Client: My target is a LytTR family transcriptional regulator from Emticicia, possibly just one domain of it: MKLIANIPLEQILFLQADINYTQIFLSCGRTLLSGFTLKKYEDFFEQENFLRVHRSYLINRNHIHHYDSSSSNIYLSDGTVIGVSRRRRDMIQSMVA
The starting antibody Fv is: VH: EVKLEESGGGLVQPGGSMKLSCVASGFTSNRYQFNWVRQSPEKGLEWVAEISITKYSSVTYYAESVKGRFTISSDKSKRSVYLQMNNLRAEDTGIYFCSLEITFDPYWGQGTLVTVSS VL: QAVVTQESALTTSPGETVTLTCRSSTGAVTEVNDPNWVQEKPDHLFTGLIGGTIVRKPGVPARFSGSLIGDKAALTITGAQTDDEAIYFCALWFSDHWVFGGGTKLTVL

Predicted starting complex, target first:
């Protein structure tokens, strides 16, 4: 993962699957496009503070502002709102509460 | 469709000030980058400044040649970007373009001419 | 400060495939440099073509494609047309600033 290995982890807000690519959203507002799948990034960050909250979203836990359990939405520090998939809600509730 | 409209160029003496404006329409993203880029016969295309925008914040970047003299700013509600240019020099002469990148989609304005002449 | 280098001029013919390149003085060009391609036609008419290395802006003809080839960013025009005669600039991001190449003048004869 040459691209991501050169980016400080604190600058990464979240990653989003985009068909054959992964979009990497940075805290500065810039977005990068990677040829690796979201699953490969999930495996790469296995020992880091990242959470797979949806089939399309891998979130840096350090950038979670709060979780609204009534809507099952995670609010990130930049104002991004990401919905947690139904299958992951109980796990995410216990991990971000 | 995304549209950009620049304004504010003209003739100014060295040491003077000028403010450029660019208004963008036709998009709804909360994450985007405005850039000012200038073109001159002597230097070709030269990047001047960027403002990178998220819902709650912005980050600015400047070319070394303009740091301390130029300020990029935005009005998020108006989808607009500004370039305040102070202490202008002859080498700042050129056509100034507003560009907007929405994720990976680059859009360019028509340019506004700035002439710094003693 | 990085220097971004492009071919100064290239000549092609209608129907041919032509590839323009964009090299960085600091090393290999990667996706972190966010390669962008923009077309200039007479009287300073700029049209964005490609961002994010490969992403064609909506409305840009499919004959334009972006890629990384070796250590360079590349713009390929597959089946060049006479109205593709223009100057093509690349721009690369270096952590906190953009650098433009000098532009490639493409002639289609």
């Amino acid at each position: 993962m040459k691209l991501i290995a050169n980016i400080p982890l604190e600058q990464i807000l979240f990653l989003q699957a985009d068909i054959n690519y992964t979009q990497i959203f940075l805290s500065c507002g810039r977005t990068l496009l990677s040829g690796f799948t979201l699953k490969k990034y999930e495996d790469f960050f296995e020992q880091e503070n990242f959470l797979r909250v949806h089939r399309s979203y891998l979130i840096n836990r350090n950038h979670i502002h709060h979780y609204d359990s009534s809507s099952s939405n995670i609010y990130l520090s930049d104002g991004t709102v990401i919905g947690v998939s139904r299958r992951r809600r109980d796990m995410i509730q216990s991990m971000v509460a | 469709e995304v549209k950009l409209e620049e304004s504010g160029g003209g003739l100014v003496q060295p040491g003077g000030s000028m403010k450029l404006s660019c208004v963008a329409s036709g998009f709804t993203s909360n994450r985007y980058q405005f850039n000012w880029v200038r073109q001159s016969p002597e230097k070709g295309l030269e990047w001047v400044a960027e403002i990178s925008i998220t819902k709650y914040s912005s980050v600015t970047y400047y070319a070394e040649s303009v740091k301390g003299r130029f300020t990029i700013s935005s009005d998020k509600s108006k989808r607009s970007v500004y370039l305040q240019m102070n202490n202008l020099r002859a080498e700042d002469t050129g056509i100034y373009f507003c560009s907007l990148e929405i994720t990976f989609d680059p859009y360019w304005g028509q340019g506004t001419l700035v002439t710094v002449s003693s | 400060q990085a220097v971004v280098t492009q071919e100064s001029a290239l000549t092609t013919s209608p129907g041919e495939t032509v590839t323009l390149t964009c090299r960085s003085s600091t090393g290999a060009v990667t996706e972190v440099n966010d390669p962008n391609w923009v077309q200039e036609k007479p009287d300073h008419l700029f049209t964005g073509l490609i961002g994010g290395t490969i992403v064609r802006k909506p409305g840009v003809p499919a004959r334009f494609s972006g890629s990384l080839i070796g250590d360079k960013a590349a713009l390929t025009i597959t089946g060049a047309q006479t109205d593709d005669e223009a100057i093509y600039f690349c721009a690369l991001w270096f952590s906190d600033h953009w650098v433009f190449g000098g532009g490639t003048k493409l002639t289609v004869l």

Consultant: All the structures and binding changes I describe are predictions, not measurements.

Client: With H: and L: marking the antibody's heavy and light chains, and each chain numbered sequentially, what does H:Thr54→Val/H:Lys55→Tyr/H:Tyr56→Lys do?

Consultant: It is predicted to weaken binding greatly. In the parent, the best design so far, H:Tyr56 of CDR-H2 rests against target Asp78 and Gly79, while the other two residues only graze the target. The variant has no reliable docked structure. Losing the ring may matter, but the three mutations cannot be separated.

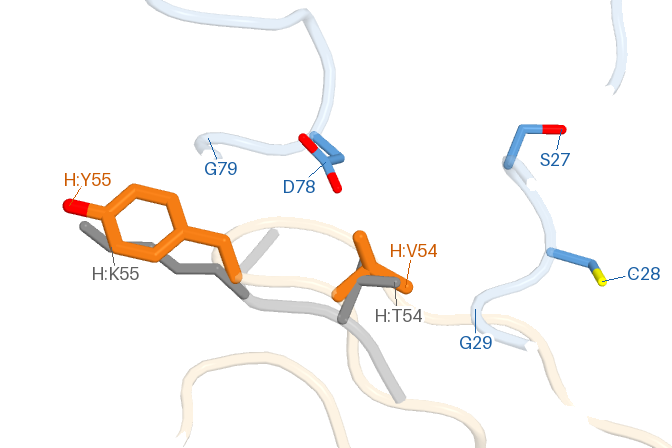
H:Thr54→Val/H:Lys55→Tyr near target Ser27, Cys28, Gly29, Asp78 and Gly79, with old side chains gray, new ones orange and target residues blue. Only one of the repeated predictions is pictured each time, with dashes for its possible hydrogen bonds; the text goes by what most predictions agree on, which may be fewer bonds.

Client: What about H:Phe104→Ile?

Consultant: Predicted affinity decreases sharply. This CDR-H3 phenylalanine lies across target strand residues Gln23, Thr31, Leu32 and Leu33. Isoleucine keeps only Thr31 and Leu33, so a smaller, branched side chain apparently cannot cover the same surface. Phenylalanine stays.

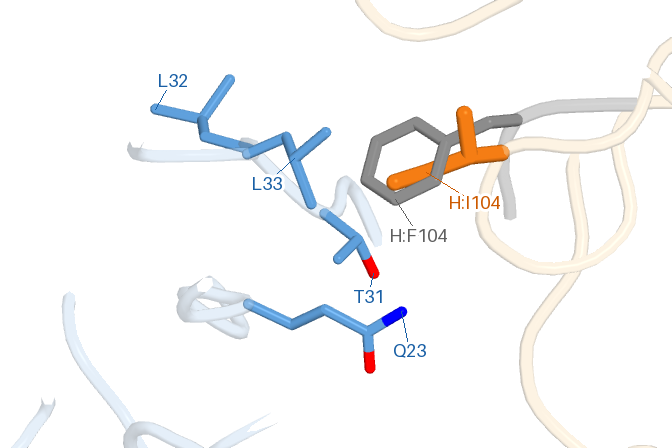
H:Phe104→Ile with target Gln23, Thr31, Leu32 and Leu33.

Client: How does H:Asn30→Ser fare?

Consultant: It is far inferior by the score, so the parent stands. Neither residue at this CDR-H1 position makes a lasting contact with the target, and the contacts leave the drop unexplained.

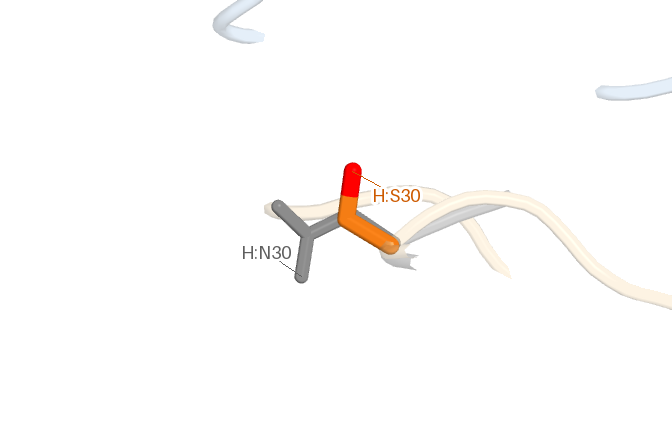
H:Asn30→Ser, with no target residue near enough to draw.

Client: And L:Asp34→Glu?

Consultant: That is predicted to strengthen binding, and it becomes the parent. The aspartate in CDR-L1 forms a salt bridge with target Arg30. Glutamate keeps the bridge and also touches target Leu32. Its extra methylene probably adds packing without sacrificing the charge pair.

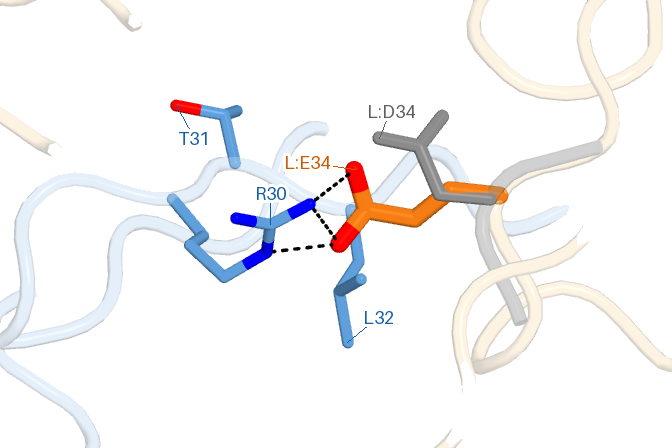
L:Asp34→Glu with target Arg30, Thr31 and Leu32.

Client: What happens with H:Tyr56→Asn/L:Glu34→Met?

Consultant: The pair is computed to be unfavorable and is dropped. H:Asn56 still touches target Asp78 and gains a hydrogen bond to the backbone of Ser77, but loses Gly79. L:Met34 sits against target Arg30 and Leu32, and L:Trp98 now meets Arg30 too, yet neutral methionine cannot form the salt bridge. The new contacts may not repay the lost charge or ring, though either mutation could be responsible.

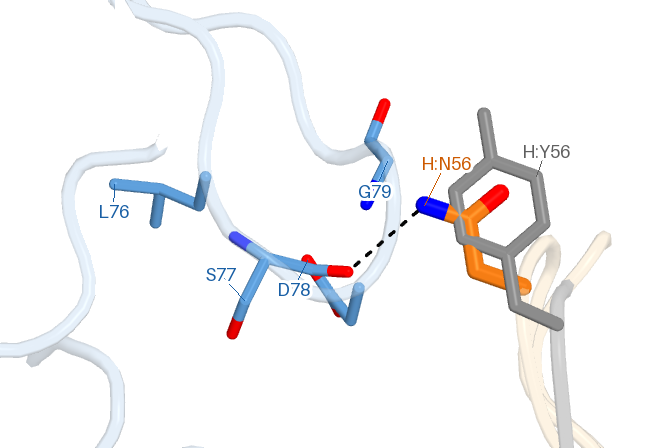
H:Tyr56→Asn with target Leu76, Ser77, Asp78 and Gly79.

Client: Suppose we make H:Asn30→Ser/H:Glu101→Ile/L:Glu31→Tyr?

Consultant: Predicted affinity increases, and all three carry forward. In the parent, L:Glu31 of CDR-L1 merely brushes target Leu32 and Leu33. Tyrosine packs against both, plus Ile24 and Ser34, and hydrogen-bonds to the target's Leu3 backbone and to Tyr41 on a helix. A ring with a polar tip suits such a mixed surface.

Neither heavy-chain position has steady target contact before or after. That makes the tyrosine the likeliest contributor, especially as H:Asn30→Ser alone is predicted to be very harmful, but no variant isolates it.

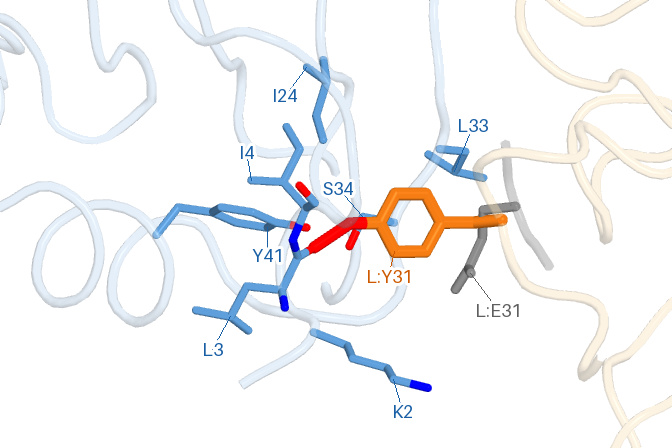
L:Glu31→Tyr with target Lys2, Leu3, Ile4, Ile24, Leu33, Ser34 and Tyr41.

Client: What is the prediction for H:Ser52→Asn?

Consultant: It is computed to be highly unfavorable, so serine stays. Both residues at this CDR-H2 position hydrogen-bond to the backbone of target Cys28. With asparagine, however, three other bonds to the target's backbone disappear: H:Arg31 to Arg30, H:Gln33 to Gly29, and L:Tyr31 to Leu3. The larger side chain may keep its own bond by nudging the whole interface out of alignment.

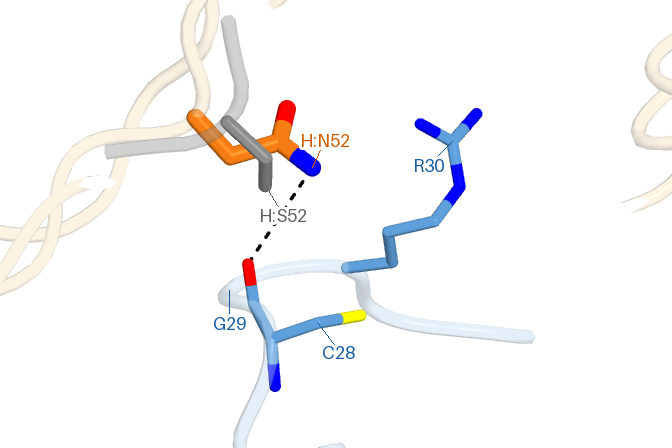
H:Ser52→Asn with target Cys28, Gly29 and Arg30.

Client: Where does H:Pro106→Met/L:Ile54→Leu come out?

Consultant: It is superior by the score and takes over as the parent. L:Leu54 in CDR-L2 lies against target Tyr21 and Leu33, just as isoleucine does. H:106 in CDR-H3 has no persistent target contact as proline or methionine. Leucine might fit the hydrophobic patch better, or replacing proline might relax the loop, but the contacts do not account for the gain.

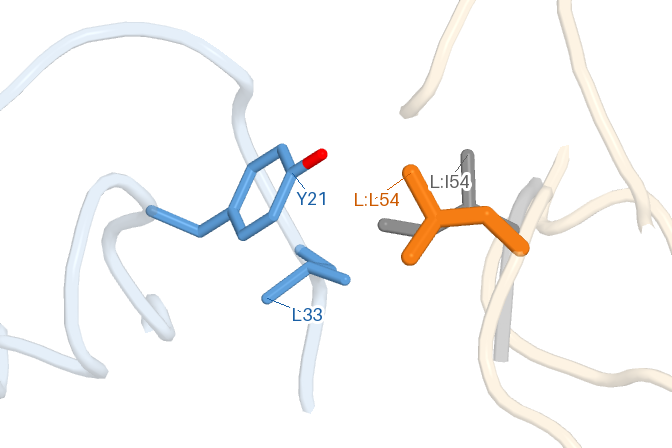
L:Ile54→Leu with target Tyr21 and Leu33.

Client: How about H:Arg31→Tyr/H:Gln33→Asn/H:Phe104→Trp?

Consultant: Predicted affinity falls steeply, with no dependable model of the complex, and the parent is retained. Its H:Arg31 in CDR-H1 packs against target Phe25 and Gly29, hydrogen-bonds to the backbones of Leu26, Gly29 and Arg30, and forms a salt bridge with Asp78. Tyrosine has neither that charge nor arginine's array of donors. Asparagine may also be too short for the bond H:Gln33 makes to the target's Gly29 backbone. With the ring at H:104 enlarged as well, no single mutation can be blamed.

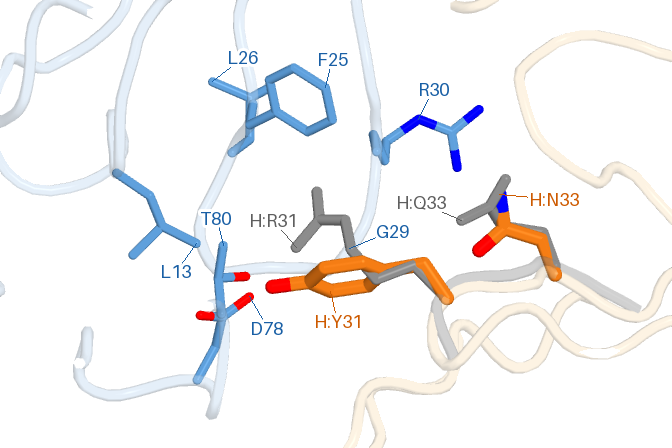
H:Arg31→Tyr/H:Gln33→Asn overlaid on the parent's pose, with target Leu13, Phe25, Leu26, Gly29, Arg30, Asp78 and Thr80.

Client: And H:Arg31→Leu/L:Trp93→Asp?

Consultant: This is predicted to be very harmful and is set aside. Leucine cannot supply the side-chain hydrogen bonds or charge of H:Arg31. In CDR-L3, the parent's L:Trp93 lies against target Arg30. Aspartate could in principle pair with that arginine, but it gives up a broad aromatic face. No credible pose emerges to show which loss matters more.

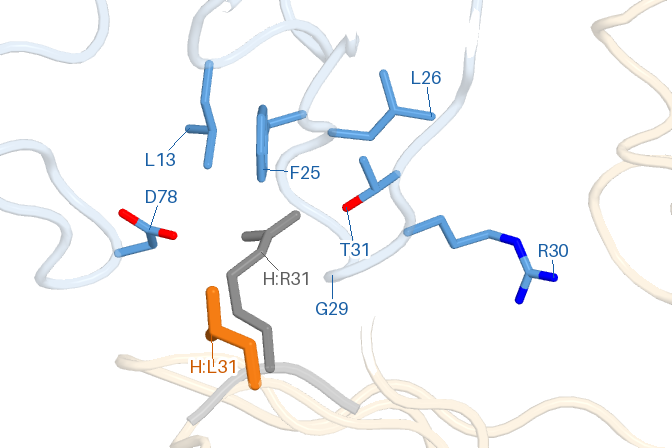
H:Arg31→Leu overlaid on the parent's pose, with target Leu13, Phe25, Leu26, Gly29, Arg30, Thr31 and Asp78.

Client: What does H:Glu50→Arg/H:Lys55→Arg/L:Val55→Ile give?

Consultant: It is predicted to weaken binding severely, so none of these is kept. H:Glu50 in CDR-H2 forms a salt bridge with target Arg30, and arginine would set like charges together. The other mutations are conservative and peripheral: H:Lys55 skims target Asp78 and Gly79, and L:Val55 skims Leu33. I suspect the charge reversal, though it is not tested alone and the variant's placement is too uncertain to inspect.

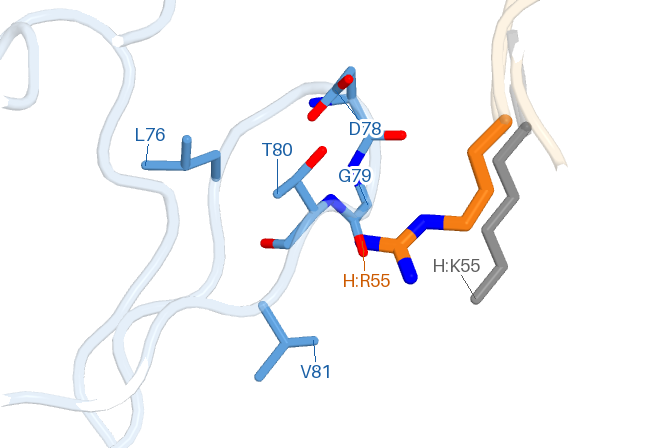
H:Lys55→Arg overlaid on the parent's pose, with target Leu76, Asp78, Gly79, Thr80 and Val81.

Client: What would L:Val32→Leu do?

Consultant: It is predicted to be harmless, with essentially no change, and the parent remains. This CDR-L1 valine touches Ala5 and Ile7 in the target's N-terminal loop, whereas leucine touches Leu3 and Ile7. L:Thr30 and L:Tyr31 also gain packing against target Leu3, but the tyrosine loses its hydrogen bond to that residue's backbone. The gains and losses seem to cancel.

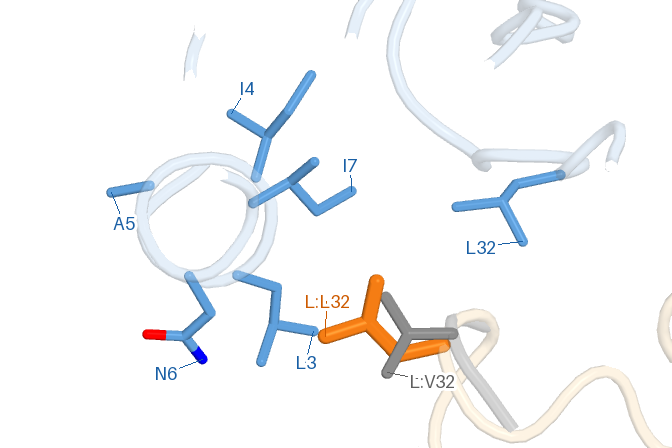
L:Val32→Leu with target Leu3, Ile4, Ala5, Asn6, Ile7 and Leu32.

Client: How does H:Thr54→Ser/H:Phe104→Trp compare?

Consultant: It is inferior by the score and is not adopted. H:Trp104 keeps target Gln23, Thr31 and Leu33 and adds a hydrogen bond to the Thr31 backbone, but loses Leu32, as isoleucine does. H:Ser54 still grazes target Ser27 and Gly29 but no longer Cys28. Phenylalanine may simply match the surface better than a larger ring, although the serine could share the cost.

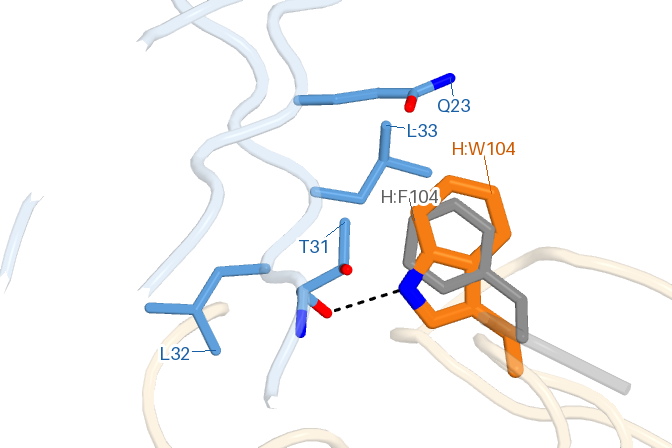
H:Phe104→Trp with target Gln23, Thr31, Leu32 and Leu33.

Client: What about H:Phe104→Ala/L:Trp98→Ala?

Consultant: Predicted affinity decreases drastically, and both rings stay. The variant cannot be docked convincingly. Alanine's methyl could hardly span the strand surface that H:Phe104 covers, which fits the isoleucine result. L:Trp98 only lightly touches target Arg30, but removing such a large residue could also unsettle the antibody's own packing.

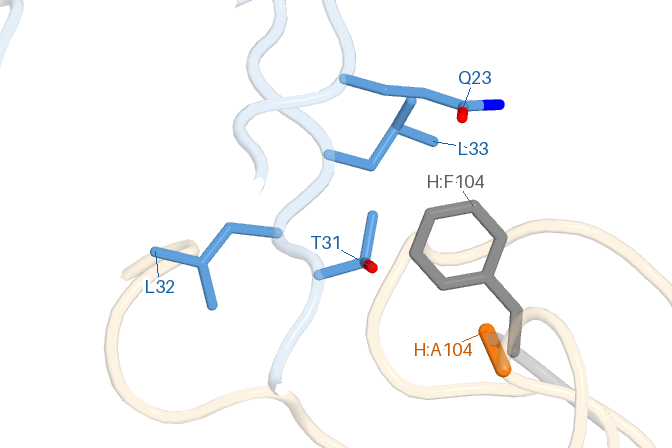
H:Phe104→Ala overlaid on the parent's pose, with target Gln23, Thr31, Leu32 and Leu33.

Client: And if we make H:Thr54→Asp/H:Tyr56→Phe?

Consultant: That is computed to be strongly unfavorable, with no trustworthy pose, so the parent holds. Aspartate puts a negative charge at the edge of target Ser27, Cys28 and Gly29, not far from acidic Asp78. Phenylalanine retains the ring that meets target Asp78 and Gly79 but lacks the hydroxyl. Either could matter, and keeping the ring is evidently not enough in this combination.

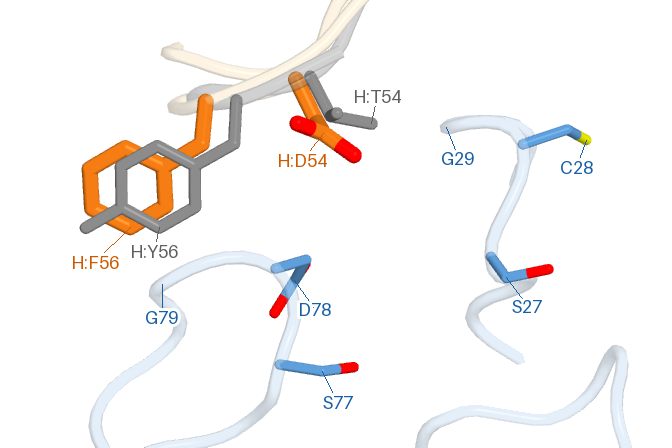
H:Thr54→Asp/H:Tyr56→Phe with target Ser27, Cys28, Gly29, Ser77, Asp78 and Gly79.

Client: What is the effect of L:Gly52→Thr?

Consultant: It is predicted to weaken binding, so glycine stays. This CDR-L2 glycine hardly reaches target Leu33. Threonine packs against it, but H:Thr103 loses its contact with target Thr31. The added bulk may shift the target strand away from CDR-H3.

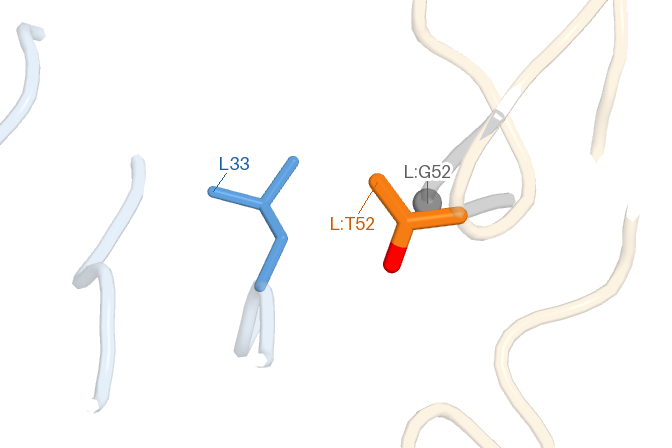
L:Gly52→Thr with target Leu33.

Client: Which design is best overall?

Consultant: The one carrying H:Asn30→Ser/H:Glu101→Ile/H:Pro106→Met/L:Glu31→Tyr/L:Asp34→Glu/L:Ile54→Leu. Its predicted binding is far stronger than the starting design's, and its interface is modelled with confidence.
Its sequence is: VH: EVKLEESGGGLVQPGGSMKLSCVASGFTSSRYQFNWVRQSPEKGLEWVAEISITKYSSVTYYAESVKGRFTISSDKSKRSVYLQMNNLRAEDTGIYFCSLIITFDMYWGQGTLVTVSS VL: QAVVTQESALTTSPGETVTLTCRSSTGAVTYVNEPNWVQEKPDHLFTGLIGGTLVRKPGVPARFSGSLIGDKAALTITGAQTDDEAIYFCALWFSDHWVFGGGTKLTVL

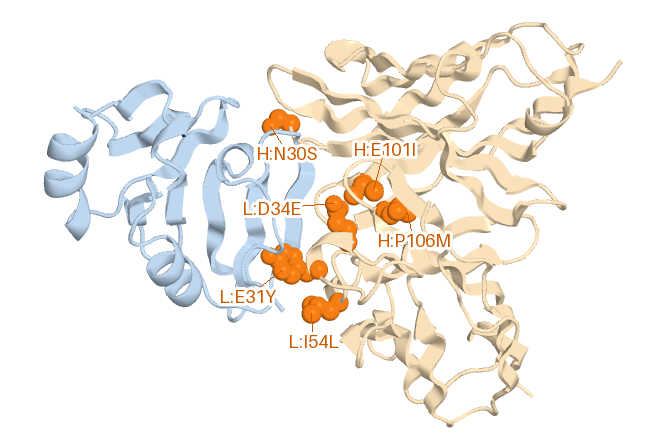
The whole final complex, with the target pale blue, the antibody pale orange and side chains that differ from the start as orange spheres.

Client: So what does this target want from a binder?

Consultant: The predictions favor an interface built around target Cys28 through Leu33. Target Arg30 is best served by two acids, H:Glu50 and L:Glu34, with the ring of L:Trp93 alongside. H:Arg31, H:Gln33 and a small H:Ser52 provide hydrogen bonds to the target's backbone, and the arginine also pairs with target Asp78, which H:Tyr56 covers.

On the neighboring strand surface, the predictions favor phenylalanine at H:104, a tyrosine at L:31 that both packs and hydrogen-bonds, and aliphatic L:Leu54 against target Tyr21 and Leu33. Valine and leucine serve about equally at L:32.

They argue against shrinking H:Phe104 or adding bulk at H:52 or L:52. They also disfavor removing the interface's charge pairs, replacing H:Tyr56 or enlarging H:104, though that evidence comes from combined mutations. A new contact is worth judging by what it displaces elsewhere.